A proline in a surface loop is the landmark of this site on a stress-response A/B barrel domain-containing protein from Gammaproteobacteria. The starting design, a 67-residue minibinder, laid two helices across that loop. Nothing was measured at the bench: every structure and outcome here is a computational prediction.

Target: MKLAKPLSLLMILAALSSAAGAKEQATDPSEQRKAHHVVIIWLKQHGDENARRQYIEGTKRLAKLPGVLAYNIGTPTAVKRKHGSHSLDGSYDIAISSTFENQQALENYLNHPVHDQVLKEVLKPLVEKYKAYDFIE

Starting binder: QMTFREFNRFMSEFFAMLRRAQQRVRSGPGMSEEERRRQQEALRRLYDLAMEEYDLYYDYYKRQEQQ

Structure prediction before any mutation:
């Protein structure tokens, strides 16, 4: 049924990648730390459930791009706060929380052609504005 | 045996190398326009092959993670 051939072309490409770069193994601790990419999105049609669903479905393939370890996307919760309610910004439509192997993987993701394609095809027609918050562990 | 995390990291690093190579070809000195075009086409084909490989084996390695 399924004899996996997981090593063929991929192993050759990995070897070529090593030979093509004069790349030292990373010794910087920050290069080993996971990176997180959080995005808050305001749609042109704020609060519209169809627009929210269209965005979520249209960006689904981003979760499988190389370097992505976790990808969570959703809409605001209904949870209320007793204290600090003025700090709870529920004005957005969609929040994304994603995790990457390291900062280099996040950079590769942001520069990936499929990422550019999705932004052009889905984000540009639907999104009014967004804010991104990137951090390392 | 390669894990999903190792596969994912290798592919991420490989695409990063391709991007750097593409940048070198786009902005590097000492290359004719014809040679530059040929190198850009070769890198584009290599990128397409790598995406096919990634798509082909993604679910295989992801399943291993769930064991």
């Amino acid at each position: 049924m399924k004899l996996a051939k997981p090593l063929s072309l991929l192993m050759i490409l990995a070897a070529l990648s090593s030979a093509a770069g004069a790349k030292e193994q990373a010794t910087d601790p920050s290069e080993q730390r996971k990176a997180h990419h959080v995005v808050i999105i305001w749609l042109k049609q704020h609060g519209d459930e169809n627009a929210r669903r269209q965005y979520i479905e249209g960006t689904k393939r981003l979760a499988k791009l190389p370097g992505v370890l976790a990808y969570n996307i959703g809409t605001p919760t209904a949870v209320k706060r007793k204290h600090g309610s003025h700090s709870l910004d529920g004005s957005y439509d969609i929040a994304i929380s994603s995790t990457f192997e390291n900062q280099q993987a996040l950079e590769n993701y942001l520069n990936h052609p499929v990422h550019d394609q999705v932004l052009k095809e889905v984000l540009k027609p639907l999104v009014e504005k967004y804010k991104a918050y990137d951090f390392i562990e | 045996q390669m894990t999903f995390r190792e596969f994912n990291r290798f592919m991420s690093e490989f695409f990063a190398m391709l991007r750097r190579a593409q940048q070198r070809v786009r902005s590097g000195p000492g290359m004719s326009e014809e040679e530059r075009r040929r190198q850009q086409e070769a890198l584009r084909r290599l990128y397409d092959l790598a995406m096919e490989e990634y798509d082909l084996y993604y679910d295989y390695y992801k399943r291993q993670e769930q064991q």

All mutations were in the binder. Each variant was built from, and compared with, the best design up to that point, called the working design.

## Variant 1: Asp55Met

Asp55, in the second helix, had no consistent contact with the target. With methionine there, the design ranked lower and could not be placed with confidence. The contacts offered no explanation, and aspartate stayed.

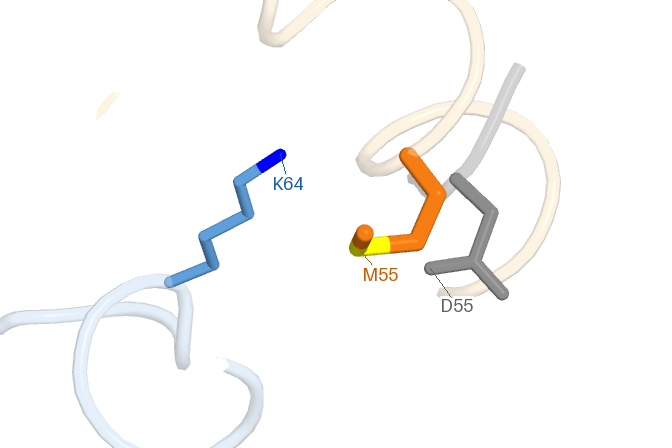
Asp55Met near target Lys64, with the old side chain gray, the new one orange and the target's residues blue. Only one of the repeated predictions is pictured each time, with dashes for its possible hydrogen bonds; the text counts only contacts that most of the models share.

## Variant 2: Tyr61Gln

Tyr61, late in the second helix, hydrogen-bonded to the backbone of target Pro6. Glutamine underperformed in silico and was dropped. The binding mode became uncertain, perhaps because the shorter side chain could not reach that backbone.

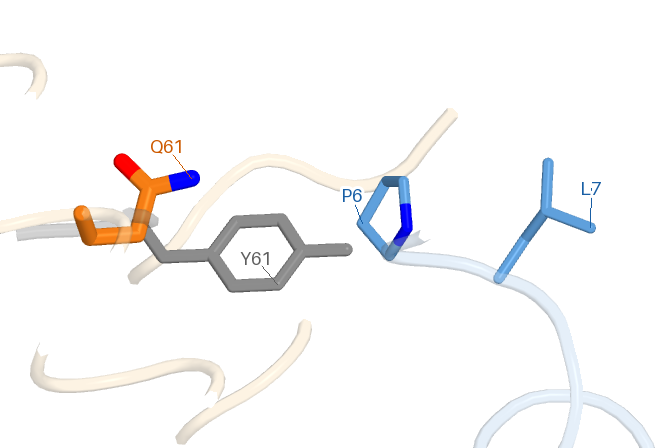
Tyr61Gln overlaid on the earlier pose, with target Pro6 and Leu7.

## Variant 3: Arg19Tyr/Leu49Gln

Arg19, in the first helix, lay against target Asn111, while Leu49, in the second, had no regular partner. The pair ranked about level with the working design and was not kept. Tyrosine took over the Asn111 contact, and glutamine found no partner either.

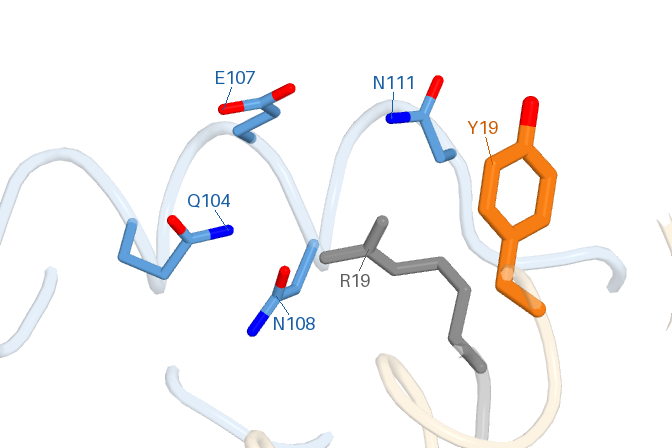
Arg19Tyr with target Gln104, Glu107, Asn108 and Asn111.

## Variant 4: Arg19Tyr

Here only Arg19, the neighbor of target Asn111, was replaced. The modelled interface held steady, so the starting design remained. Tyrosine again rested on Asn111, suggesting that either large side chain would serve in this pose, and that Leu49Gln had mattered little.

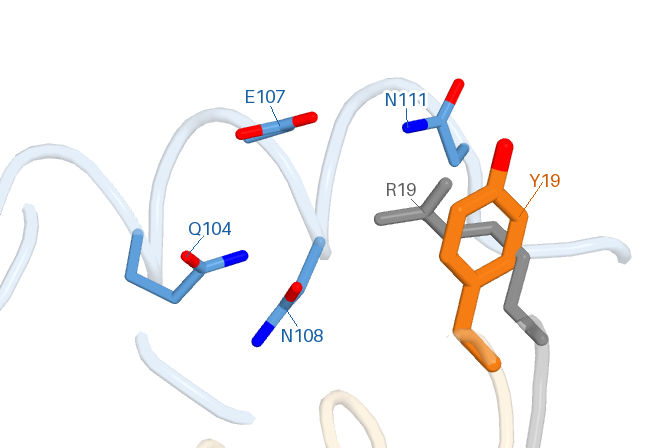
Arg19Tyr alone, beside target Gln104, Glu107, Asn108 and Asn111.

## Variant 5: Met11Asn/Leu49Val

Met11, in the first helix, only grazed the landmark proline, target Pro66, and Leu49 had no lasting contact. This variant ranked higher and became the working design. Asn11 settled against Pro66, Val49 stayed free, and binder Ala50 met target Leu10. A compact residue may fit better beside the proline, though neither mutation was tested alone.

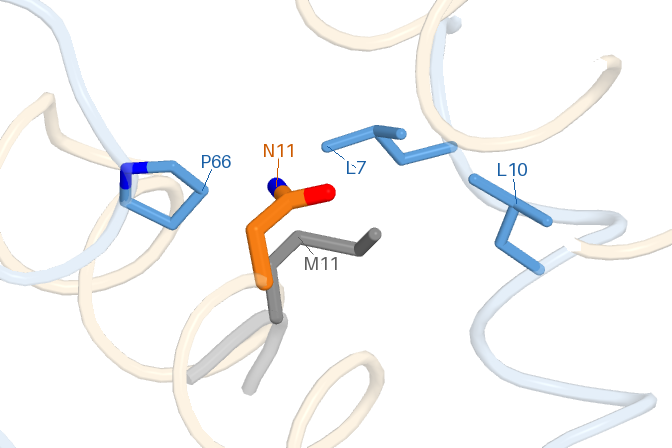
Met11Asn with target Leu7, Leu10 and Pro66.

## Variant 6: Asn8Gln/Ala16Glu

In the first helix, Asn8 hydrogen-bonded to the backbone of target Gly67 and Val68 and touched Leu69, while Ala16 sat against target Asn108. The modelled interface deteriorated sharply, and both mutations were discarded. No reliable pose emerged. Each side chain had grown at a close contact, so either could have caused crowding.

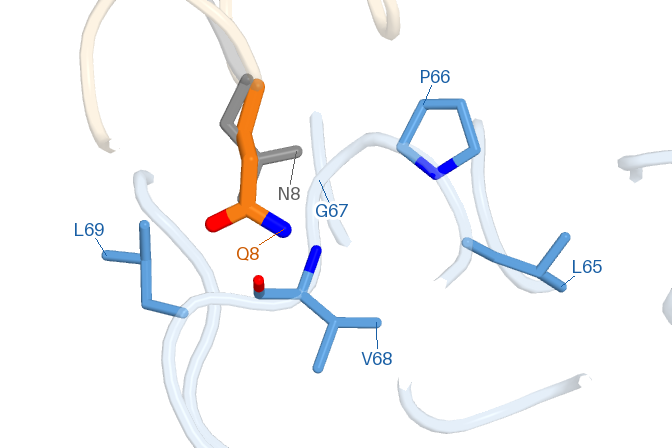
Asn8Gln superimposed on the earlier pose, with the target loop from Leu65 to Leu69.

## Variant 7: Arg9Ile

Arg9, in the first helix, formed a salt bridge with target Glu101. Isoleucine outperformed it in silico and was carried forward. Ile9 still leaned on Glu101, which gained a hydrogen bond from binder Asn8. Binder Arg19 moved from target Asn111 to a salt bridge with Asp116, and binder Arg5 no longer sat near the like-charged target Lys34. The original salt bridge was apparently worth less than these adjustments.

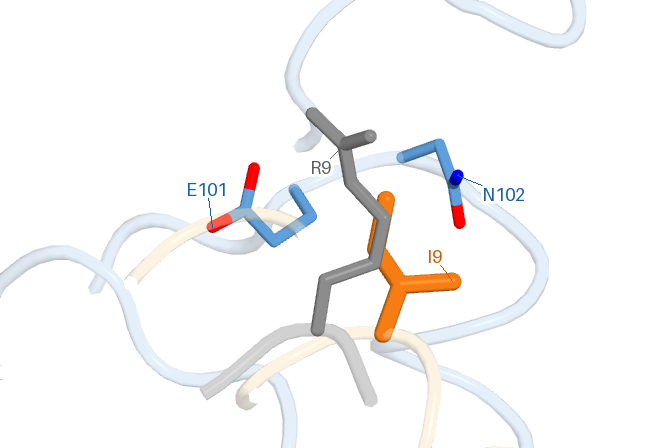
Arg9Ile beside target Glu101 and Asn102.

## Variant 8: Asn8Arg/Ala50Val

Asn8 now bonded to target Glu101 as well as the Gly67 and Val68 backbone, while Ala50, in the second helix, had no stable partner. The pair ranked far worse and was rejected. Its placement was unreliable. Arginine may be too long for the loop, although the bulkier valine could also be responsible.

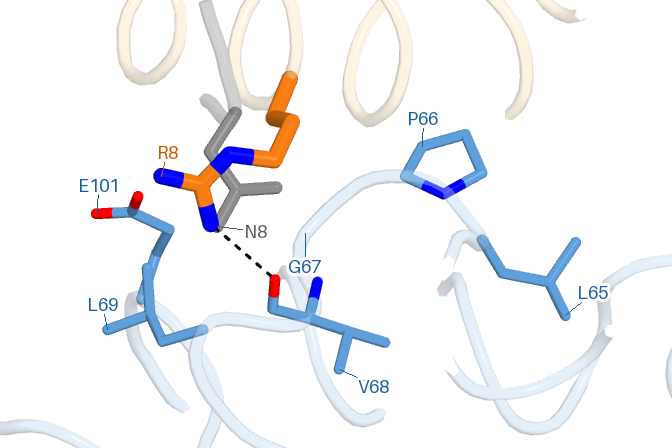
Asn8Arg with target Leu65 to Leu69 and Glu101.

## Variant 9: Glu13Asp/Gln40Glu/Val49Gln

Glu13, in the first helix, brushed target Gln104 and Asn108. In the second, Gln40 had no steady contact and Val49 skimmed target Leu9. Together the mutations ranked lower and were set aside. Asp13 kept its light contacts, Glu40 and Gln49 held none, and the binder shifted, separating its Asn8 from target Glu101. No single mutation clearly accounted for this.

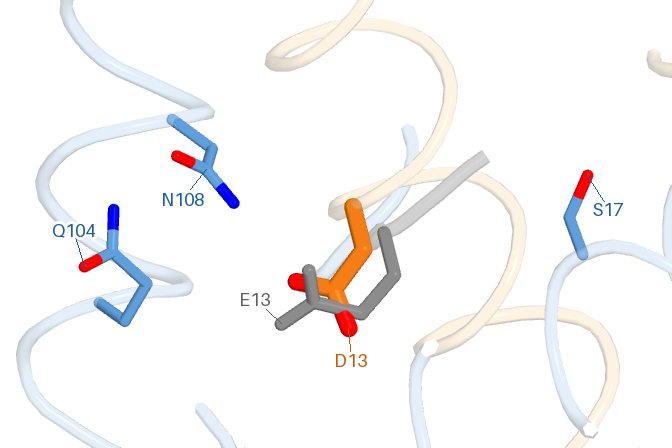
Glu13Asp with target Ser17, Gln104 and Asn108.

## Variant 10: Ala16Gly/Tyr47Gln

Ala16 rested on target Asn108, and Tyr47, in the second helix, on target Pro113. The modelled interface improved, giving a new working design. Gly16 made only faint contact with Asn108, while Gln47 still covered Pro113. The binder moved, bringing its Tyr54 onto target Leu65 and its Tyr57 onto target Ser8, but losing hydrogen bonds to Glu101 and Asn108. Less bulk at one or both positions may have let it reseat.

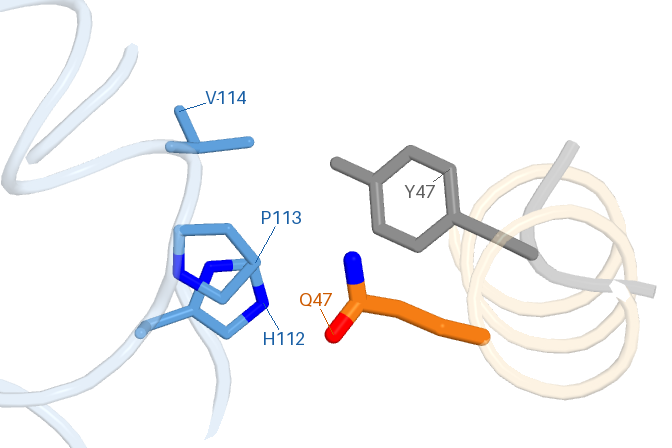
Tyr47Gln with target His112, Pro113 and Val114.

## Variant 11: Tyr60Phe

Tyr60, in the second helix, touched target Pro6 and hydrogen-bonded to the backbone of Ala4. Removing its hydroxyl left the ranking essentially unchanged, and tyrosine stayed. Phe60 only brushed target Ala4 and Lys5, so that bond probably contributed little.

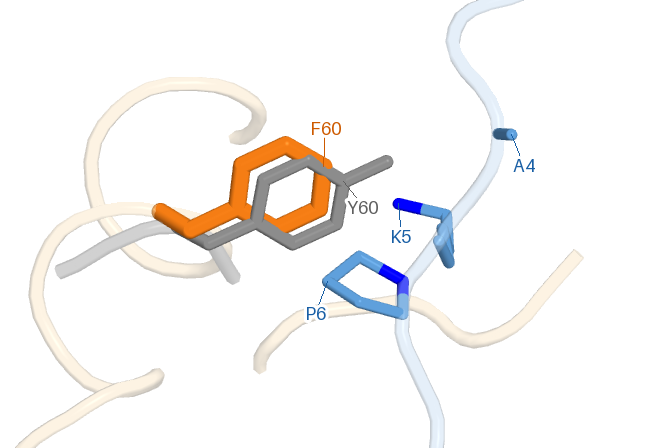
Tyr60Phe with target Ala4, Lys5 and Pro6.

## Variant 12: Arg19Tyr

By now Arg19 hydrogen-bonded to the backbone of target Asn111 and paired with Asp116. Tyrosine was predicted to stabilize the complex and was adopted. It lay against Asn111, and binder Met51 gained contact with target Pro113. Since the same mutation had been neutral earlier, its value probably depended on the intervening mutations and the shifted pose.

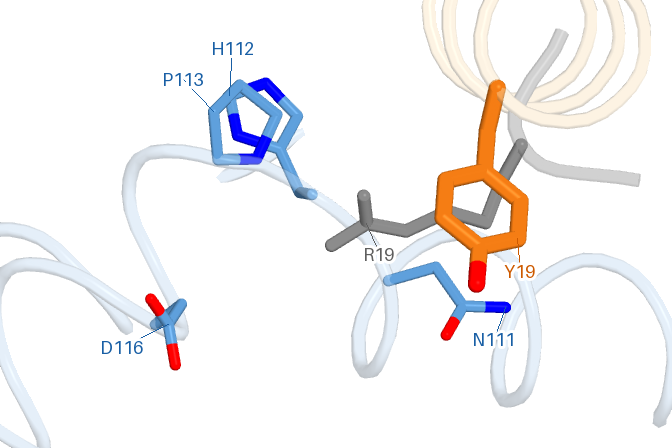
Arg19Tyr with target Asn111, His112, Pro113 and Asp116.

## Variant 13: Glu13Asp

Glu13 made only glancing contact with target Asn108. Aspartate ranked much the same and was not retained. It grazed the same residue, suggesting that the acid's length mattered little at this edge.

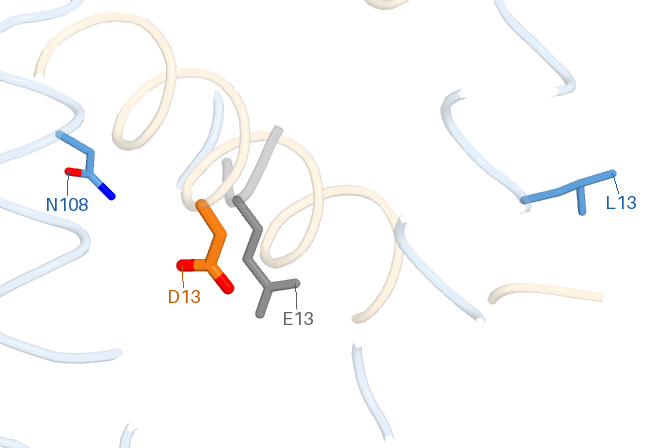
Glu13Asp with target Leu13 and Asn108.

## Variant 14: Tyr19Gln

Tyr19 lay against target Asn111. Glutamine ranked worse, so tyrosine remained. Gln19 added hydrogen bonds to the backbone of target Asn108 and Asn111, but binder Met51 lost touch with target His112 and Pro113. In this pose, the packing that accompanied the ring seemed to outweigh extra hydrogen bonds.

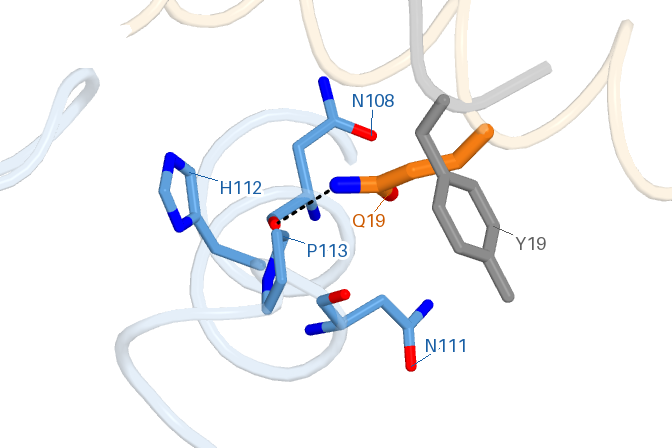
Tyr19Gln with target Asn108, Asn111, His112 and Pro113.

## Variant 15: Glu13Asp/Gln23Glu

Glu13 skimmed target Asn108, and Gln23, further along the first helix, had no regular partner. The variant performed on a par with the working design in silico and was left behind. Both positions stayed peripheral, which may explain their tolerance, although binder Met51 slipped off target His112.

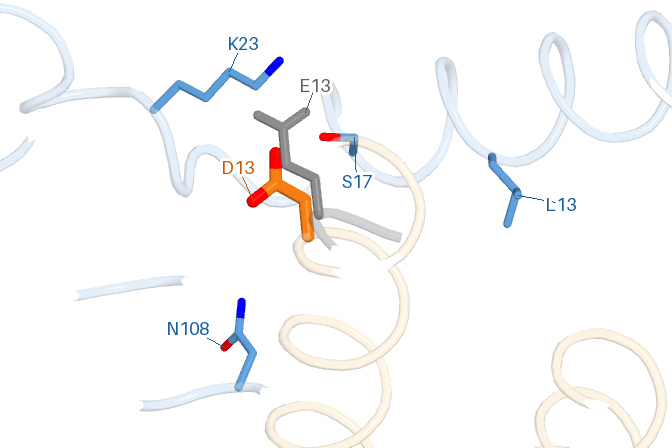
Glu13Asp with target Leu13, Ser17, Lys23 and Asn108.

## Variant 16: Arg20Ile/Glu53Pro

Arg20, in the first helix, lightly touched target Gln104 and Asn108, while Glu53, in the second, rested on target Leu9. The pair was predicted to destabilize the complex and was dropped. Ile20 grazed target Ala19, Pro53 lost contact, and the binder shifted, parting its Met51 from target Pro113. Proline disrupts helices and is the likelier cause, but it was not tested separately.

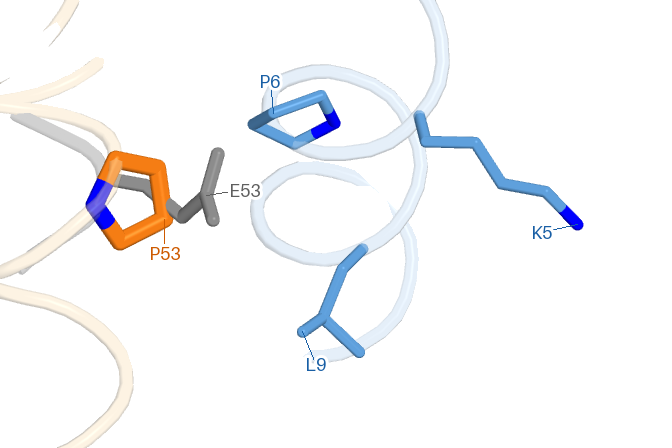
Glu53Pro with target Lys5, Pro6 and Leu9.

## Variant 17: Asn8Thr/Val49Gln/Ala50Gly

Asn8 hydrogen-bonded to the backbone of target Gly67 and Val68, whereas Val49 and Ala50 had no persistent contacts. The trio ranked better and became the working design. Thr8 bonded to the Gly67 backbone, including through its own main chain, and binder Arg5 and Ile9 reached target Leu69, though Arg5 also neared Lys34 again. Gln49 and Gly50 brushed target Leu10 and Met11, respectively. A short residue at position 8 may let the helix approach the loop, but the credit cannot be divided.

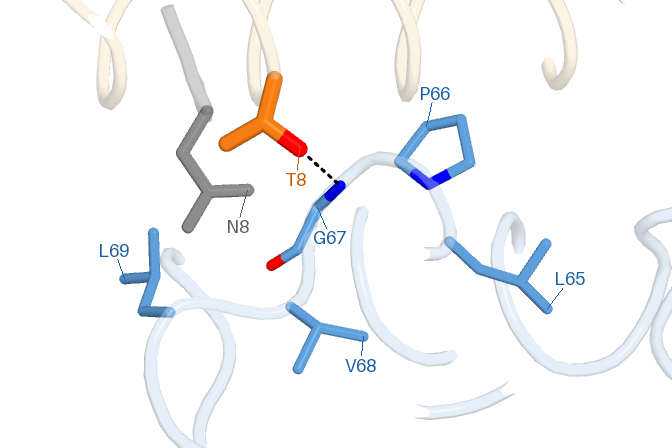
Asn8Thr with the target loop from Leu65 to Leu69.

## Variant 18: Glu13Leu/Tyr19Leu

Glu13 brushed target Asn108, and Tyr19 lay on target Asn111. The double leucine variant ranked far lower and was discarded. It had no dependable pose. Losing the ring may have hurt, as with Tyr19Gln, and so may a hydrophobic residue at position 13.

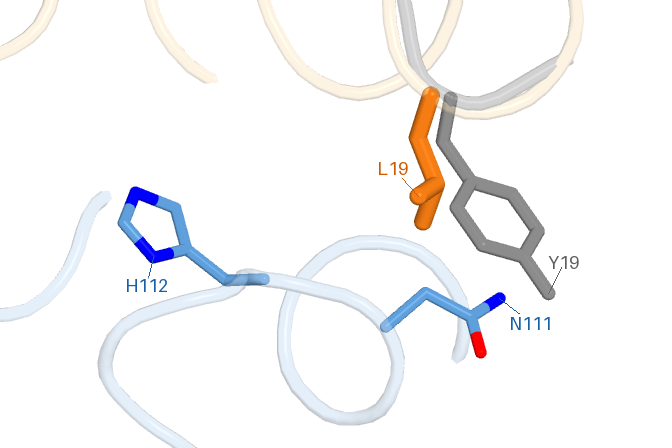
Tyr19Leu overlaid on the earlier pose, with target Asn111 and His112.

## Variant 19: Ser12Tyr/Arg20Tyr/Tyr61Leu

Ser12, in the first helix, sat against target Pro66. Both it and Arg20 hydrogen-bonded to target Asn108, while Tyr61 no longer had a steady partner. The variant underperformed badly in silico and was rejected. Its position on the target was uncertain. Tyrosine plausibly overfilled the serine's space, though the other mutations may have contributed.

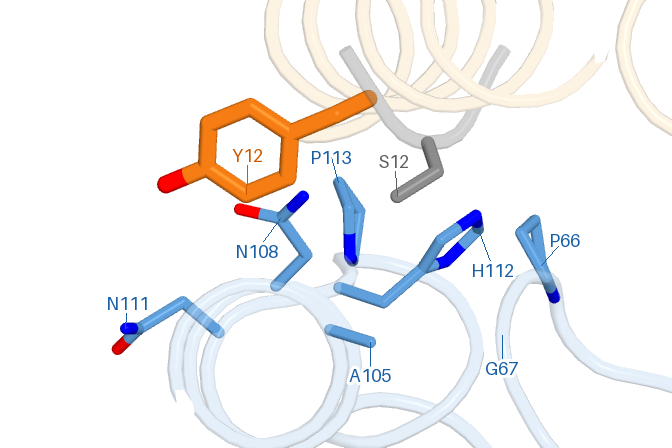
Ser12Tyr amid target Pro66, Gly67, Asn108, Asn111 and their neighbors.

## What the predictions favor

Variant 17 was the best overall, ranking far above the start with a confidently predicted interface. It carried Asn8Thr/Arg9Ile/Met11Asn/Ala16Gly/Arg19Tyr/Tyr47Gln/Leu49Gln/Ala50Gly.

Final binder: QMTFREFTIFNSEFFGMLYRAQQRVRSGPGMSEEERRRQQEALRRLQDQGMEEYDLYYDYYKRQEQQ

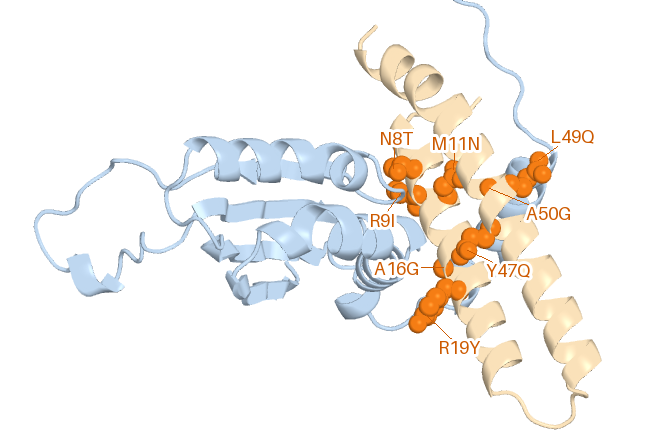
The final complex, with the target pale blue, the binder pale orange and side chains that differ from the start as orange spheres.

The predictions favor compact polar residues at binder positions 8, 11 and 12, facing target Pro66, Gly67 and Asn108, with a small residue at 16. Binder Phe15 and Tyr54 supplied aromatic packing on Pro66, though neither was varied. Near target Glu101, isoleucine was preferred to arginine at binder position 9, while binder Arg5 kept a salt bridge.

Along target Asn111, His112 and Pro113, the favored binder residues were tyrosine at 19, once the pose suited it, with glutamine at 47 and methionine at 51. Binder positions 23 and 60 tolerated conservative changes.

The predictions argue against removing Tyr19 from the final design, or replacing binder Asp55 with methionine or Tyr61 with glutamine. More tentatively, because these came with other mutations, they disfavor larger side chains at binder positions 8, 12 and 16, and proline within the second helix.